# A helical minibinder against a Flavobacteriaceae DNA primase

A tyrosine near the start of the chain marks this site on a DNA primase from Flavobacteriaceae, standing beside nonpolar side chains with acidic residues nearby. The binder has 70 residues in three helices. All structures here are models, so every effect on binding is a prediction rather than a measurement.

Target sequence: MKRVIVEYKKLTTDILDLLIEKYPDGYDYTDIISFKNSKGETIKAVEVKTDDTLYLVKISAMLEQTMEDYLEDEDSFEEL

Starting binder: NPYELSKEQIAVFAKMVAHMTESVKKNKGKVNQMFKIFFLGQLGMAIKSGQKEPIEMGKKFLELLKKARQ

Initially, binder helix 2 sets Phe38 against target Tyr8, Leu11 and Val57. Helix 1 follows the target from Lys9 to Ile20, and helix 3 meets its C-terminal end. Each trial makes replacements in the parent sequence, the best binder so far, and is compared with it.

## Trial 1: Lys15 to Asp, Leu62 to His

Binder Lys15 rests on target Leu16 and forms a salt bridge with Asp17, while binder Leu62 meets target Phe77 and Leu80. Predicted affinity is lower, and the parent sequence stays. The variant cannot be placed reliably, but an acid facing Asp17 or a more polar residue 62 could be responsible.

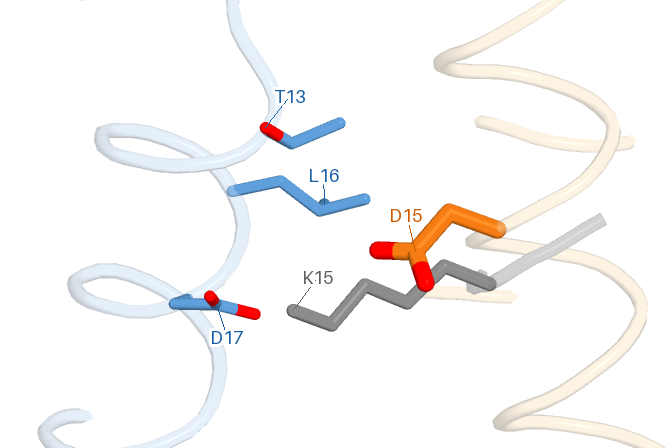
Lys15 to Asp, with the old side chain gray, the new one orange, and target Thr13, Leu16 and Asp17 blue. Here and below, any dashes link polar atoms that lie close in one sampled model; the description keeps to bonds found in a majority of the models.

## Trial 2: His19 to Phe, Met34 to Phe

His19 in helix 1 touches target Ile20, and Met34 in helix 2 lies among target Leu19, Tyr23 and Tyr27. The predicted effect is neutral, so neither replacement is kept. Phe19 still meets Ile20, while Phe34 exchanges target Leu19 for Val46 and Ile59, perhaps an even trade.

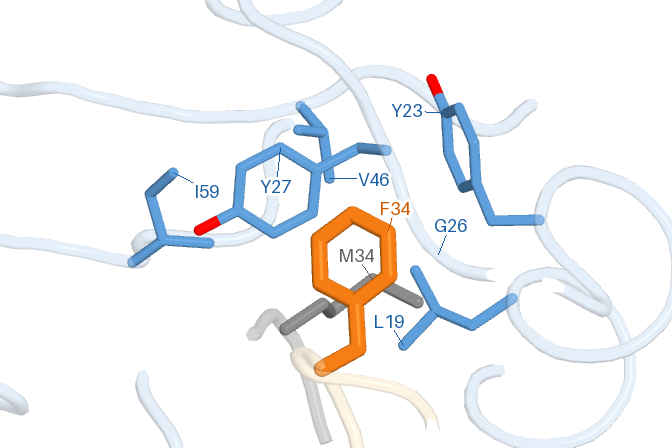
Met34 to Phe, with target Leu19, Tyr23, Tyr27, Val46 and Ile59.

## Trial 3: Pro2 to Trp, Tyr3 to Glu

In the binder's opening loop, Pro2 grazes target Lys9 and Tyr3 has no lasting partner. Predicted affinity is about the same, and the parent sequence stands. Neither new residue holds a target contact, suggesting that this end contributes little.

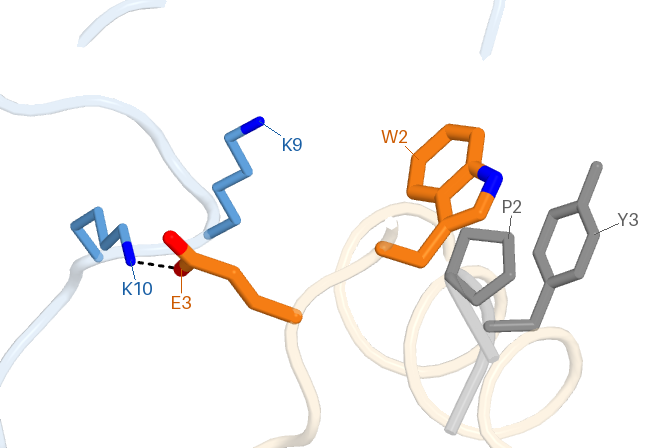
Pro2 to Trp and Tyr3 to Glu, with target Lys9 and Lys10.

## Trial 4: Leu43 to Phe, Ile47 to Ala

Both original residues project from helix 2 onto target Phe77. The variant roughly matches the parent sequence in silico and is set aside. Its placement is uncertain, so contacts cannot explain the tolerance.

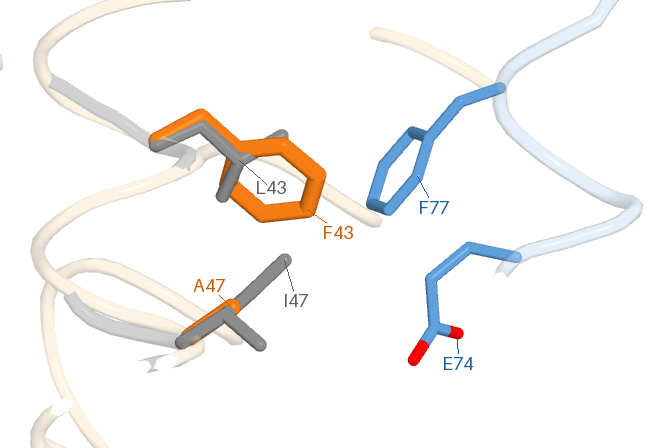
Leu43 to Phe and Ile47 to Ala, overlaid on the parent's pose, with target Glu74 and Phe77.

## Trial 5: Lys36 to Leu, Gly44 to Glu

In helix 2, Lys36 has no stable contact and Gly44 only brushes target Tyr70. The pair is expected neither to help nor to hurt, and is dropped. The binder shifts, bringing its Ile37 onto target Met67. Leu36 finds no partner and Glu44 merely skims target Thr66, which may explain the indifference.

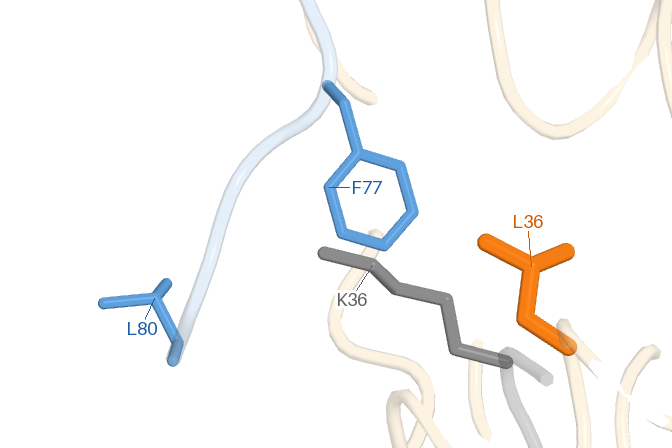
Lys36 to Leu, with target Phe77 and Leu80.

## Trial 6: Asn27 to Asp, Ile47 to Pro

Binder loop residue Asn27 lightly touches target Asp25, and Ile47 leans on target Phe77. This is a poorer predicted binder and is discarded. No dependable pose emerges, though proline may distort helix 2, and the new acid may repel Asp25.

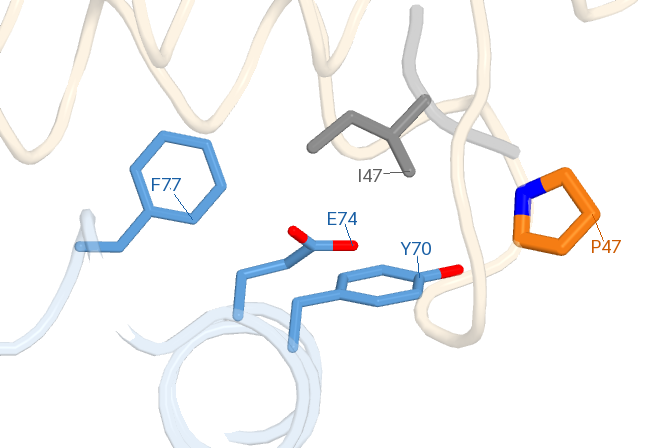
Ile47 to Pro, overlaid on the parent's pose, with target Tyr70, Glu74 and Phe77.

## Trial 7: Leu43 to Tyr, Lys48 to Arg

Leu43 contacts target Phe77, whereas Lys48, further along helix 2, has no regular partner. Predicted affinity hardly moves, leaving the parent sequence in place. Tyr43 retains Phe77, binder Leu40 joins it there, and Arg48 grazes target Leu80. The ring apparently adds little over leucine.

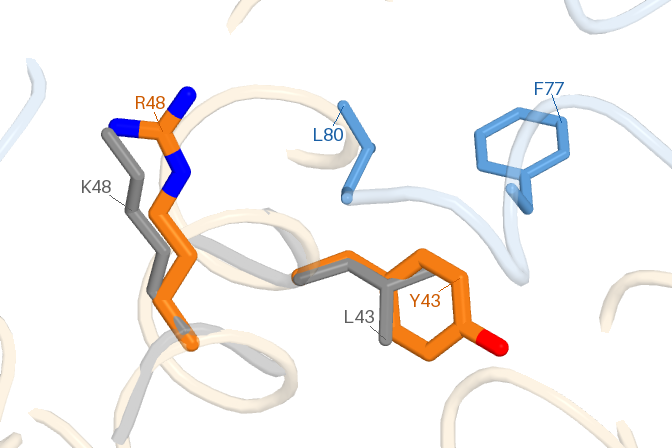
Leu43 to Tyr and Lys48 to Arg, with the old binder overlaid on the new pose beside target Phe77 and Leu80.

## Trial 8: Ile37 to Met, Gln42 to Leu

On helix 2, Ile37 lies against target Glu64 and Gln42 just reaches target Tyr8. Predicted affinity is much higher, and the variant becomes the parent sequence.

Met37 spans target Ile59, Ser60, Leu63 and Glu64, and Leu42 settles against Tyr8. Binder His19 also gains a hydrogen bond to the backbone of target Pro24. Methionine's longer, flexible chain and leucine's nonpolar fit to the ring probably improve packing, though their shares cannot be separated.

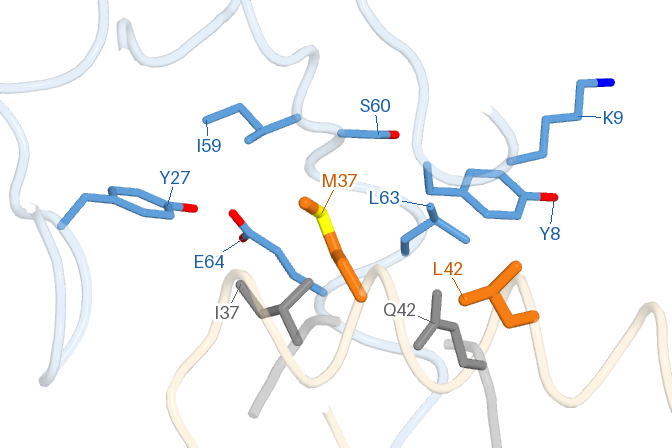
Ile37 to Met and Gln42 to Leu, with target Tyr8, Ile59, Ser60, Leu63 and Glu64.

## Trial 9: Lys15 to Arg, Leu40 to Phe

Binder Lys15 now touches target Leu16 and Ile20 while pairing with Asp17. Leu40 in helix 2 meets target Thr66, Met67 and Tyr70. With a neutral predicted effect, neither replacement is adopted. Arg15 preserves the salt bridge and Phe40 covers target Met67 and Leu71, so both plausibly do their predecessors' work.

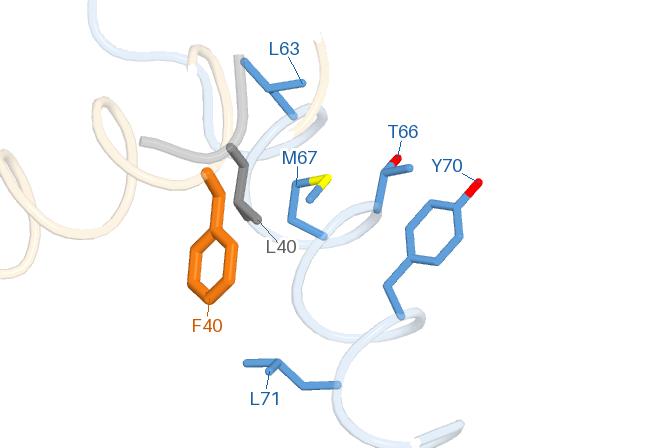
Leu40 to Phe, with target Thr66, Met67, Tyr70 and Leu71.

## Trial 10: Leu42 to Thr, Lys59 to Met

Binder Leu42 sits on target Tyr8, and Lys59 in helix 3 on target Phe77. The variant underperforms badly in silico and is dropped. Thr42 hydrogen-bonds to Tyr8, Met59 has no steady partner, and the binder shifts, gaining contacts with target Phe77 and Leu80 but losing others with Leu19, Tyr23 and Ser60. A polar bond may be poor compensation for nonpolar packing.

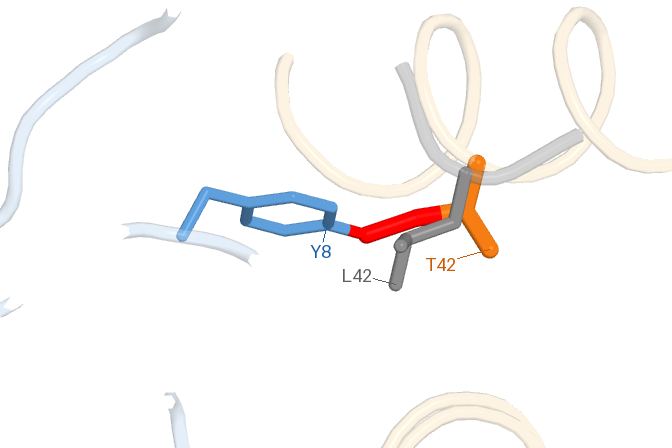
Leu42 to Thr, with the old binder overlaid on the new pose beside target Tyr8.

## Trial 11: Gln33 to Pro, Glu63 to Lys

Gln33, which begins helix 2, touches and hydrogen-bonds to target Glu64. Glu63 in helix 3 lies near the like-charged target Glu74. Predicted affinity is essentially unchanged, and the parent sequence remains. Pro33 only brushes target Gly26, while Lys63 forms a salt bridge with target Glu78. Loss and gain may cancel, and helices often tolerate proline at their start.

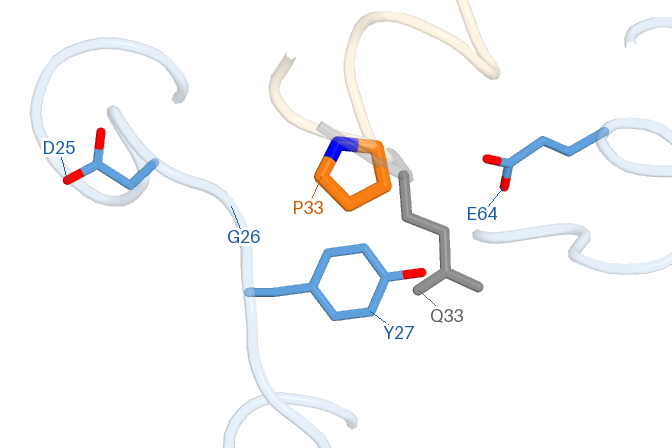
Gln33 to Pro, with target Asp25, Gly26, Tyr27 and Glu64.

## Trial 12: Met34 to Ile, Leu62 to Met

Binder Met34 nestles among target Leu19, Tyr23 and Tyr27, and Leu62 now meets target Tyr70. These replacements are expected to hurt and are not kept. In a shifted pose, Ile34 touches target Tyr27, Ile32 and Val46, and Met62 reaches target Phe77. Branched isoleucine may fit less well, losing the Tyr23 contact that methionine and phenylalanine both make, but Met62 could also contribute.

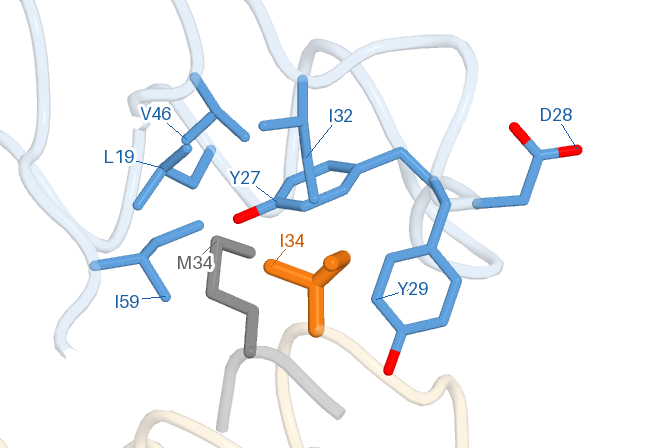
Met34 to Ile, with target Leu19, Tyr27, Ile32 and Val46.

## Trial 13: Gln9 to Ile, Phe38 to Tyr

Gln9 in helix 1 hydrogen-bonds to the backbone of target Lys9, and binder Phe38 fits against target Tyr8, Leu11 and Val57. The predicted effect is strongly negative, so the parent sequence holds. No reliable pose shows why, but isoleucine's side chain cannot make that bond, and tyrosine may force a hydroxyl into nonpolar surroundings.

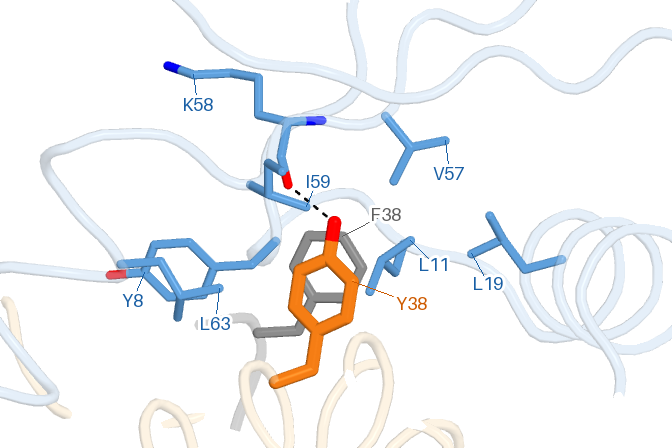
Phe38 to Tyr, with target Tyr8, Leu11, Val57 and Ile59.

## Trial 14: Leu42 to Gln, Glu63 to Leu

Binder Leu42 covers target Tyr8, and binder Glu63 lies close to target Glu74. The result is a far poorer predicted binder, which is set aside. Gln42 hydrogen-bonds to Tyr8's backbone, Leu63 has no lasting contact, and binder Lys59 bonds to the backbone of target Leu80. As with threonine, lost packing at 42 seems the likely cause, although neither trial isolates it.

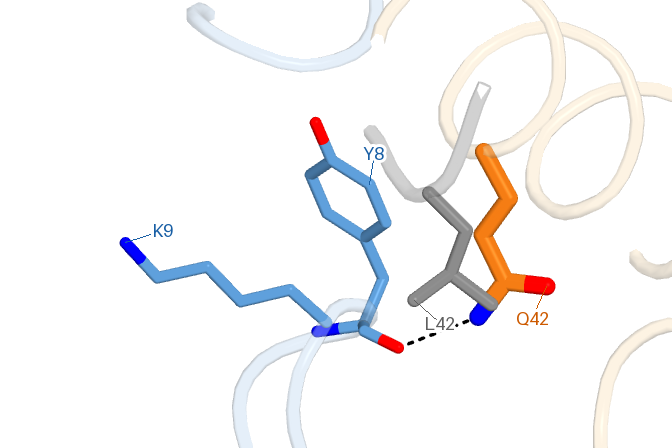
Leu42 to Gln, with target Tyr8 and Lys9.

## Trial 15: Lys36 to Leu, Met45 to Arg

In helix 2, Lys36 now touches target Glu64 and Met67, hydrogen-bonding to the former's backbone, while Met45 rests on target Lys9. The variant greatly outperforms the parent sequence in silico and succeeds it.

Leu36 lies on target Met67 and Leu71, and Arg45 lies along target Tyr8 and Lys9 despite the lysine's like charge. Binder Phe38 gains target Ile59 and Leu40 gains target Phe77, though Met37 loses target Ser60. Leu36 has nonpolar partners that it lacks in trial 5, which may explain the different outcome, but Arg45 could equally be responsible.

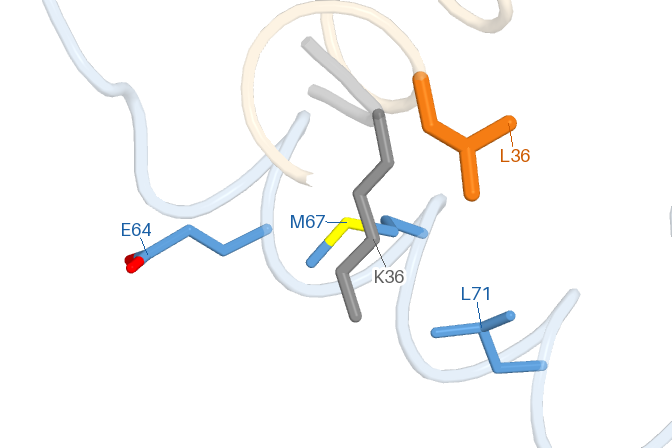
Lys36 to Leu, with target Glu64, Met67 and Leu71.

## Trial 16: Gln33 to Arg, Phe35 to Leu

Binder Gln33 now contacts target Tyr27 and Met67 and hydrogen-bonds to the tyrosine's backbone. Nearby in helix 2, Phe35 spans target Leu16, Leu19 and Ile20. Predicted affinity is higher, and both replacements are kept. Arg33 stretches over target Met67 and Leu71, while Leu35 retains only Ile20. These contacts do not readily explain the gain, though a positive charge may suit the acidic target.

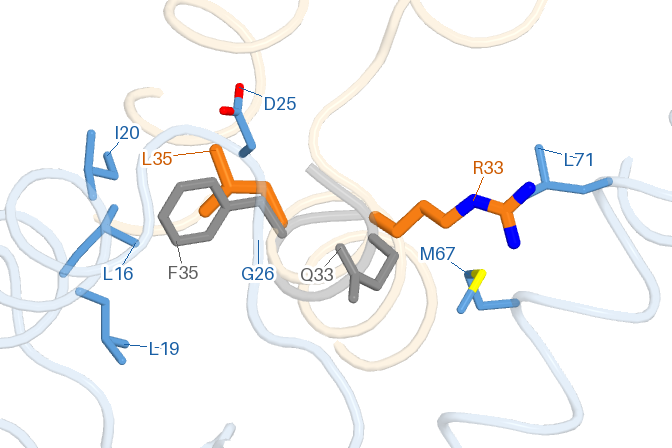
Gln33 to Arg and Phe35 to Leu, with target Leu16, Leu19, Ile20, Met67 and Leu71.

## The resulting design

The trial 16 variant is the best overall and a far better predicted binder than the start. It carries Arg33, Leu35, Leu36, Met37, Leu42 and Arg45, all in helix 2, and its interface is modelled with confidence.

Final binder: NPYELSKEQIAVFAKMVAHMTESVKKNKGKVNRMLLMFFLGLLGRAIKSGQKEPIEMGKKFLELLKKARQ

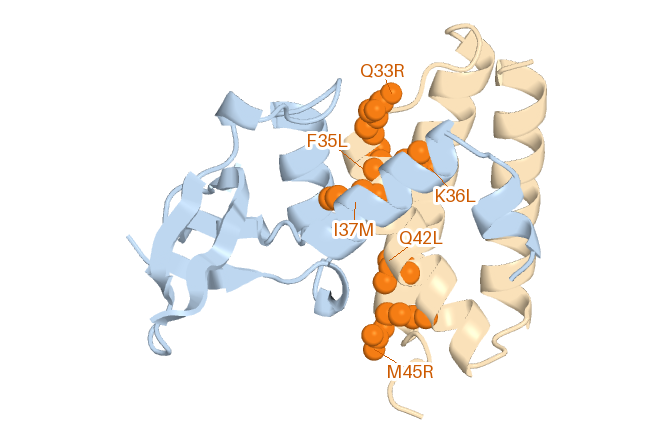
The whole final complex, with the target pale blue, the binder pale orange, and side chains that differ from the start as orange spheres.

## What this target wants from a binder

The predictions favor a largely nonpolar face on helix 2. Binder Phe38 and Leu42 meet target Tyr8, binder Met34 and Met37 reach target Tyr23 and Ile59 respectively, and binder Leu36 and Leu40 cover target Met67. Long, positive arginines at 33 and 45 flank this face, although each arrives with a second replacement and its own worth is unknown.

At the edges, the favored designs keep a hydrogen-bonding glutamine at binder position 9 and a positive residue at 15, facing target Asp17. In the final model, binder Lys66 and Arg69 also pair with the target's acidic C-terminal stretch.

With the same caution about paired replacements, the predictions disfavor polar side chains at binder position 42, tyrosine at 38, isoleucine at 34, an acid at 15 and proline at 47.